The target was a phage head-tail adapter protein from Bacteroidota, or possibly one domain of it.

Target sequence: MRAGLLTDTISFYSISNTKSSSGAIIKNKTLVINSRCQVLKNTGKNGVLNSEEFNSNLLEVKVRYNPIINETLIVLLRGKTYKIENIFLNKKDNSYSISLKKVDE

Starting minibinder: SAALYRELYAVTREIQYLLDRLEATGGASPILRPVIRHNVATGRRLVARGDPDDEDEAEDMIMTLRQQRDTVLQ

Predicted structure:
């Protein structure tokens, strides 16, 4: 995988729930890893284009392979939070292609 | 560069000592300890190789480990 193509930083978090002493649910984010990534333009969702700015909920990114990255993690990229929809291992250059869906909130 | 890998070595060693104490005392969450253990192992491998082609990964690992240290000490 060519390092010169990795122009963004992506952060992976594990989410867990705990209960406070009062019984309230506390959602905890635990940083798993930071990685540089290449953001790939992917606009293949069924969406409505009704503004100057196309809001796609879907992105694809490419990162270095790391076995600690899995589909249960939540992603922070460019100030936005995403859920991982799919991880594909590119064995030829030892990278992951990750399909991301934006999470509202 | 040699300075980058010295920095990674230093932070990896610091986190290893912290991890050892967490495992001995049962501190930090059962999710965070294995994550840190994996990342420390990665840092050690990167330092051992010292490969210039890995320097972006080394920088990312330094940032990761420091943030995890700050989380544990919070």
């Amino acid at each position: 995988m060519r390092a010169g193509l990795l122009t963004d930083t992506i952060s992976f978090y594990s989410i867990s729930n705990t209960k406070s002493s009062s019984g309230a649910i506390i959602k905890n984010k635990t940083l798993v890893i930071n990685s540089r990534c290449q953001v790939l333009k992917n606009t293949g969702k069924n969406g409505v284009l009704n503004s100057e700015e196309f809001n796609s909920n879907l992105l694809e990114v490419k990162v270095r392979y790391n076995p600690i990255i899995n589909e249960t993690l939540i992603v922070l990229l460019r100030g936005k939070t995403y859920k991982i929809e799919n991880i594909f291992l590119n064995k030829k250059d030892n990278s992951y292609s990750i399909s991301l869906k934006k999470v509202d909130e | 560069s040699a300075a980058l890998y010295r920095e990674l070595y230093a932070v990896t060693r610091e986190i290893q000592y912290l991890l050892d104490r967490l495992e001995a005392t049962g501190g930090a969450s059962p999710i965070l300890r294995p994550v840190i253990r994996h990342n420390v192992a990665t840092g050690r491998r990167l330092v051992a190789r010292g490969d210039p082609d890995d320097e972006d990964e080394a920088e990312d690992m330094i940032m990761t480990l420091r943030q995890q240290r700050d989380t544990v000490l919070q």

Nothing here was measured in a lab: the structures and the effects on binding are all computational predictions.

The first step paired T64D with Q67I, and predicted affinity decreased sharply. On the binder's third helix, Thr64 had rested against the target's Ile33 and hydrogen-bonded to the backbone of its Asn34, while Gln67 had touched target Leu31 and hydrogen-bonded to Asn34. The variant could not be placed reliably. Aspartate may have put an awkward charge against this strand, and isoleucine has no polar tip, but either edit could have been responsible. The starting design remained the running best.

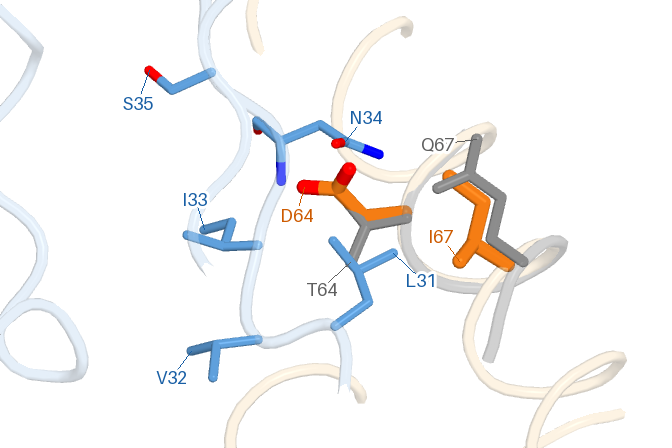
T64D and Q67I overlaid on the earlier pose near target Leu31, Ile33 and Asn34, with old side chains in gray, new ones in orange and target residues in blue. Throughout, dashed lines are the polar contacts of just the one model drawn; the text counts only contacts that most of the models share.

Next came N39G, in the second helix, which ranked far worse and was dropped. Binder Asn39 had made a hydrogen bond to the backbone of target Val32, and with glycine there was no convincing model of the complex. Glycine has no side chain to make that bond and also tends to loosen helices, so both effects may have contributed.

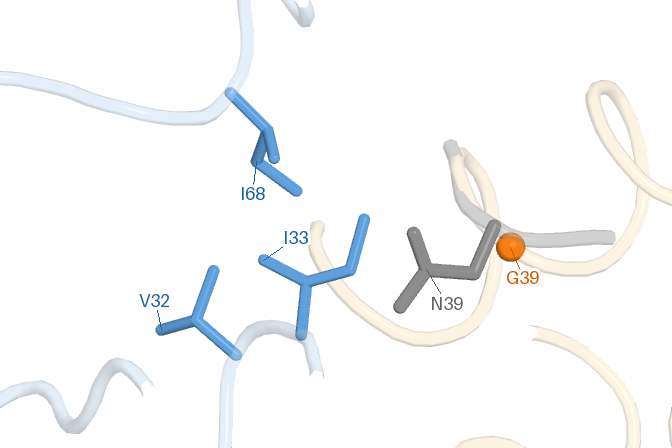
N39G overlaid on the earlier pose, with target Val32, Ile33 and Ile68.

With I31L and E57D, computed binding went down steeply, and neither edit was kept. Binder Ile31, in the second helix, had only grazed the target's Ser14 and Ser16. Glu57, in the third, had lain against target Arg64. Aspartate keeps the charge but shortens the reach, while leucine moves a branch point. The variant's position was too uncertain to show why such modest changes cost so much.

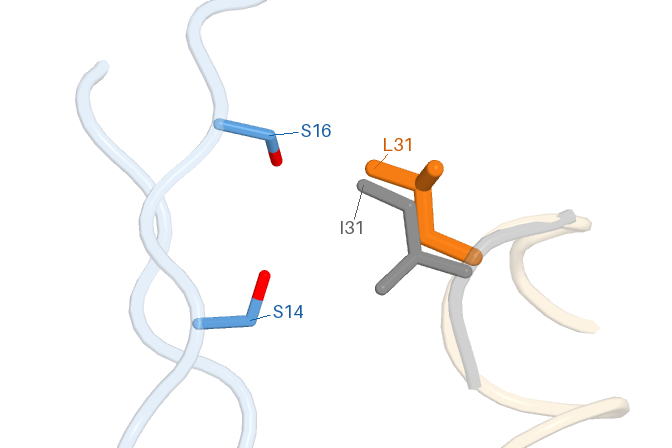
I31L overlaid on the earlier pose, beside target Ser14 and Ser16.

The combination of E57Y and M61F was predicted to be very harmful and was discarded. It removed the binder's acid beside target Arg64 and put a rigid ring in place of Met61, a third-helix residue that had just brushed target Ile33. No dependable pose emerged. Lost charge attraction and crowding by the rings were both plausible causes.

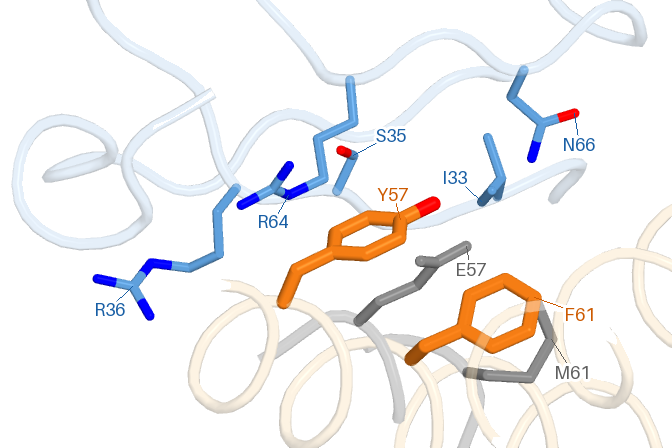
E57Y and M61F with target Ile33, Ser35, Arg36, Arg64 and Asn66.

H38Y, on its own, ranked better and became the running best. From the binder's second helix, His38 had hydrogen-bonded to Asn66 and leaned on Pro67 and Ile68, all in a target loop. Tyrosine kept the contact with Pro67 and Ile68, though the hydrogen bond was absent from this model. Its larger ring probably covered the nonpolar patch more effectively, as aromatic rings often sit well against proline.

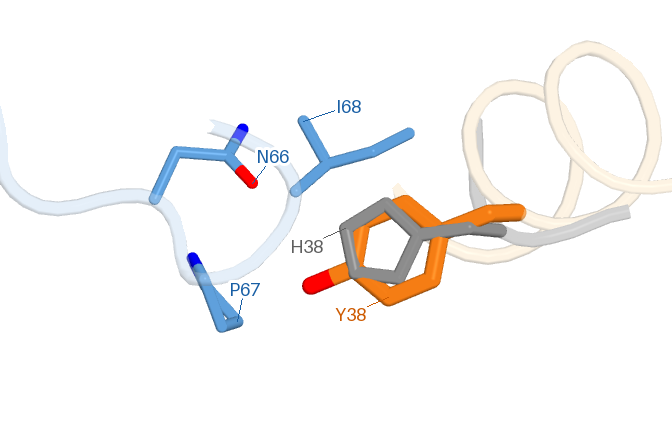
H38Y beside target Asn66, Pro67 and Ile68.

The following step, L32H, was expected to hurt a great deal, so leucine stayed. Binder Leu32, in the second helix, had nestled against Thr30 on the target's strand. With histidine, the binder had no well-defined position. A flat, polar ring was presumably a poor substitute for a branched hydrocarbon here.

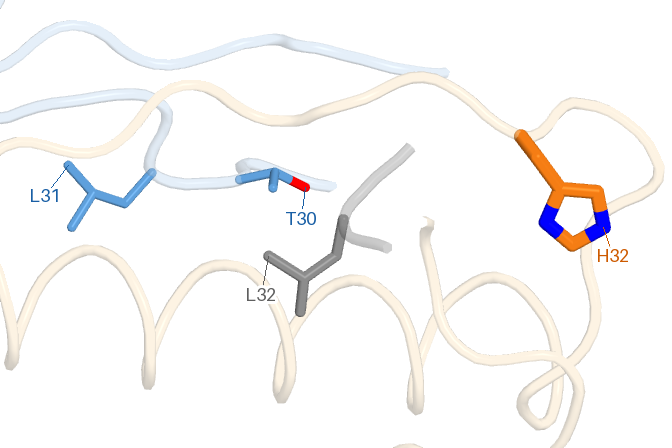
L32H overlaid on the earlier pose, near target Thr30 and Leu31.

When V35M and Q68E were made together, predicted affinity decreased heavily and the pair was set aside. Binder Val35 had fitted against the target's Val32 and Ile68, and binder Gln68 had hydrogen-bonded to the backbone of the target strand at Leu31. The new complex could not be modelled with confidence. Methionine may have been too long for the space, and glutamate, unlike glutamine, normally cannot donate a hydrogen bond to a backbone carbonyl.

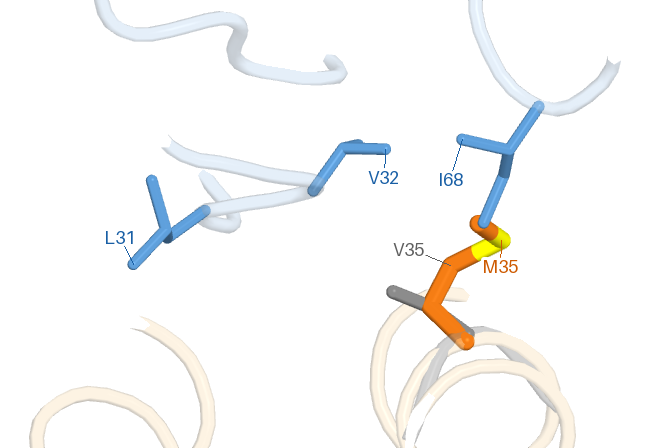
V35M overlaid on the earlier pose, among target Leu31, Val32 and Ile68.

P34R and G50R came next, and computed binding went up. Both joined Tyr38 in the running best. Binder position 34 lies in the second helix and position 50 in a loop, and neither touched the target consistently before or after the edits, so the contacts did not explain the gain. Replacing a proline might have steadied the helix, but that remained a guess, and the edits were not tested separately.

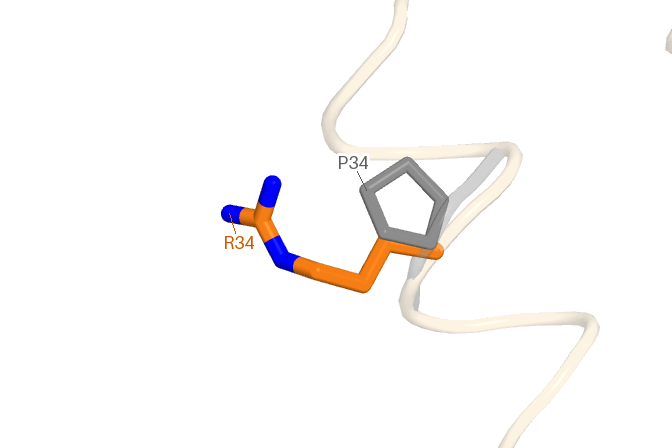
P34R, with no target residue close enough to be drawn.

D60A with Q68Y ranked far worse, leaving the running best unchanged. On the binder's third helix, Asp60 had formed salt bridges with target Arg36 and Arg64, hydrogen-bonded to the Arg36 backbone and pressed against Ser35 and Arg36. Alanine retained only the Ser35 contact. Binder Tyr68, meanwhile, touched target Leu31 and hydrogen-bonded to the backbone of Leu31 and Val32.

Elsewhere, the binder's Asp53 and Asp54 engaged target Arg64, and its Asp56 met target Leu6, without rescuing the design. The loss of such a well-connected acid was the likelier cause, although the tyrosine could not be ruled out.

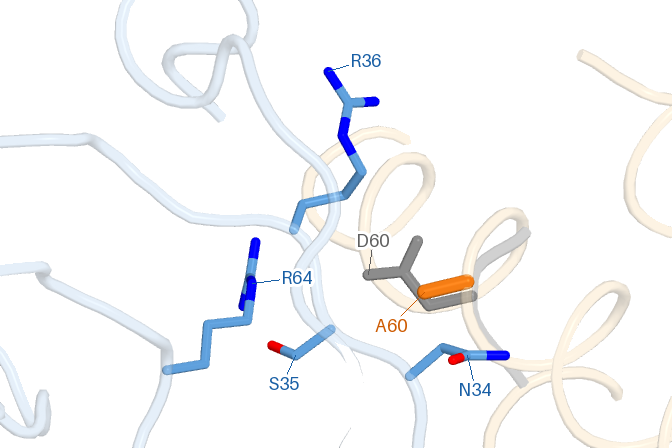
D60A with target Asn34, Ser35, Arg36 and Arg64.

A step combining T64H and Q68I was predicted to be severely harmful and went no further. Binder Thr64 and Gln68 had both hydrogen-bonded to the target strand's backbone, at Asn34 and Leu31 respectively. The variant gave no trustworthy pose. Histidine may have been too bulky beside target Ile33, and isoleucine's side chain could not supply glutamine's bond.

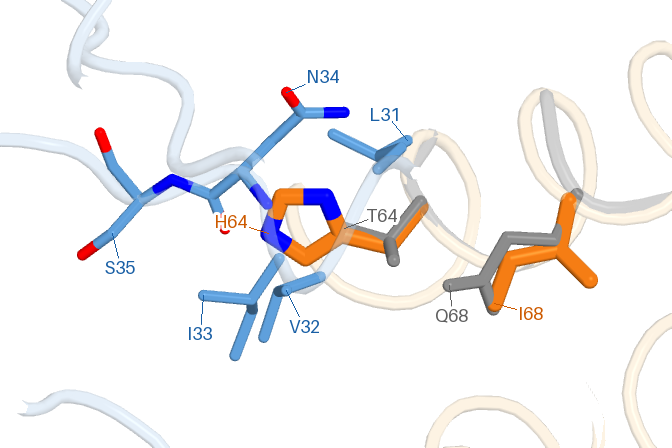
T64H and Q68I overlaid on the earlier pose, along target Leu31 to Ser35.

Predicted affinity decreased with D53V and Q67I, so both were left behind. Binder position 53, in a loop, made no lasting target contact as either aspartate or valine. Ile67 touched target Leu31, just as Gln67 had in the running best. The contacts therefore offered no clear explanation, though both edits traded a polar side chain for a greasy one that gained no new partner.

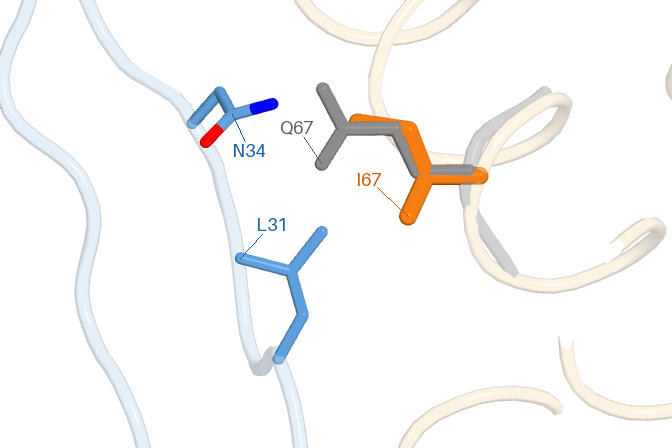
Q67I beside target Leu31 and Asn34.

Q68L was tried alone and was expected to hurt, so glutamine remained. Binder Leu68 leaned on target Leu31 where Gln68 had hydrogen-bonded to its backbone, and binder Ile31 also lost its contact with target Thr30. This single edit suggested that nonpolar contact did not make up for the polar link to the strand.

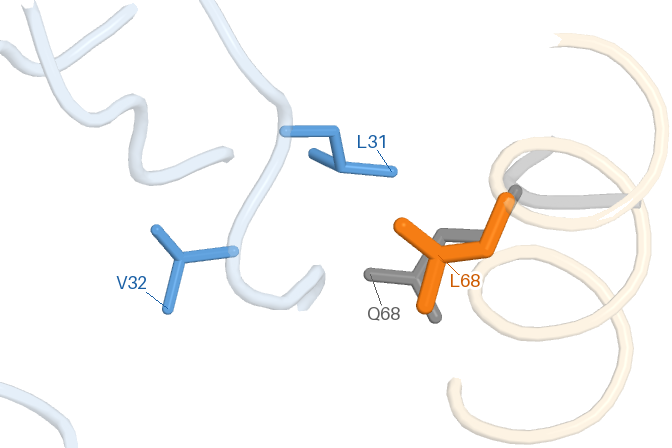
Q68L beside target Leu31 and Val32.

For M63D together with Q68M, computed binding went down a long way, and the running best stood. Binder Met63, in the third helix, had lain against target Asn34, which the shorter aspartate scarcely reached. Met68 touched the target's Leu31 and Val32 but gave up the backbone hydrogen bond. A new bond from binder Gln67 to target Tyr13 did not compensate, and either loss could have mattered.

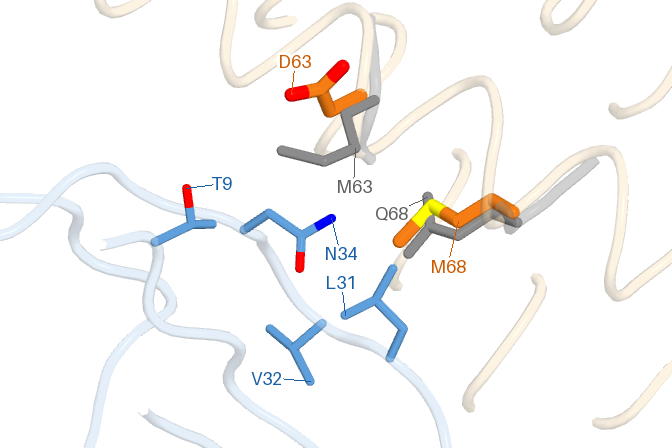
Q68M and M63D with target Thr9, Leu31, Val32 and Asn34.

D56E and T64S were predicted to be harmless, ranking about level with the running best, and were not adopted. In the third helix, Glu56 kept aspartate's salt bridge to target Arg64 and also reached target Arg36, adding a salt bridge, packing and a backbone hydrogen bond. Binder Ser64 preserved threonine's contact with target Ile33 and its bond to the Asn34 backbone, while Gln68 picked up a bond to the backbone of target Val32. Keeping an acid and a small hydroxyl seemed to be enough, and the extra contacts brought no net predicted benefit.

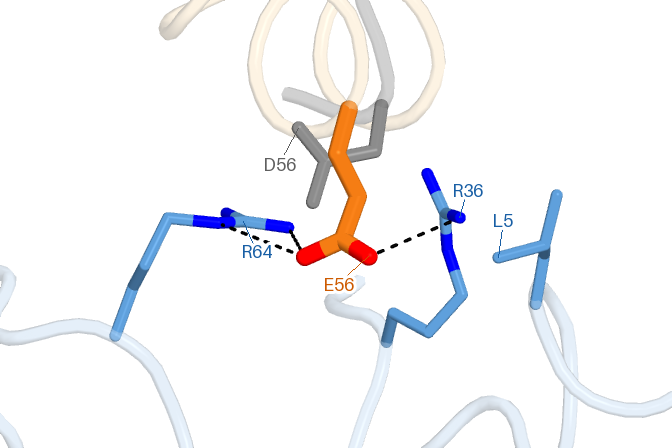
D56E with target Leu5, Arg36 and Arg64.

L32F ranked much worse and was rejected. The binder's leucine had sat against target Thr30, and the phenylalanine variant could not be positioned with any certainty. Since histidine had fared similarly, polarity alone seemed an unlikely explanation. This spot more probably needed leucine's shape and had trouble accommodating a ring.

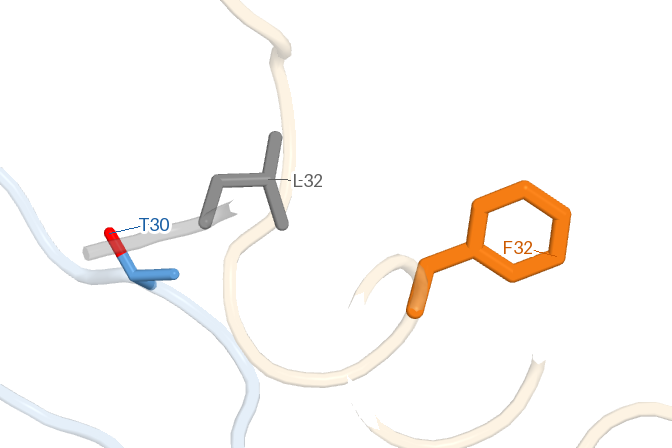
L32F overlaid on the earlier pose, next to target Thr30.

With V35A and M61I, predicted affinity increased, and both entered the running best. Binder Ala35 still touched target Val32 but no longer reached target Ile68, and Ile61 skimmed target Ile33 as methionine had. The new contacts appeared elsewhere. Binder Glu57 formed a salt bridge with target Arg64, binder Thr64 added a hydrogen bond to target Asn34, and binder Gln68 bonded to the backbone of target Val32. A smaller residue at 35 may have let the helices settle against the target, although neither edit could be credited alone.

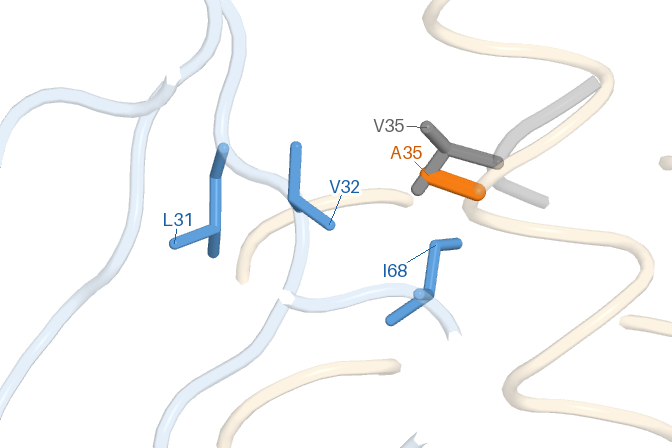
V35A among target Leu31, Val32 and Ile68.

That design was the best overall. Carrying P34R, V35A, H38Y, G50R and M61I, it ranked far better than the start and had a confidently predicted interface.

Final minibinder: SAALYRELYAVTREIQYLLDRLEATGGASPILRRAIRYNVATGRRLVARRDPDDEDEAEDIIMTLRQQRDTVLQ

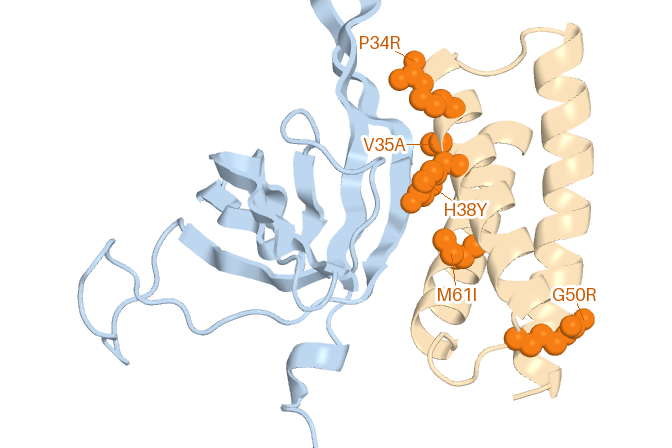
The whole final complex, with the target in pale blue, the binder in pale orange and side chains that differ from the start as orange spheres.

Along the target strand from Thr30 to Arg36, the predictions favored binder side chains that hydrogen-bond to the backbone: Asn39, Asp60, Gln68 and a small hydroxyl residue at 64, with threonine or serine both appearing workable. Met63 and Gln67 completed this surface around the target's Asn34 and Leu31. Facing target Arg36 and Arg64, the models favored acids at binder positions 56, 57, 59 and 60. Asp60 was the best connected, while Glu59 was never varied.

For packing, the predictions preferred binder Leu32 against target Thr30, with Ile31 alongside, and Tyr38 over the target's Pro67 and Ile68. They also favored alanine at binder position 35, beside target Val32, in combination with Ile61. The arginines at binder positions 34 and 50 were predicted to help as a pair, without any steady target contact.

The clearest things to avoid, according to the predictions, were rings at binder position 32, glycine at 39 and leucine in place of Gln68. Paired edits also cautioned against bulk at 35 or 64, a charge at 63 or 64, isoleucine at 67, and changing Glu57 or Asp60.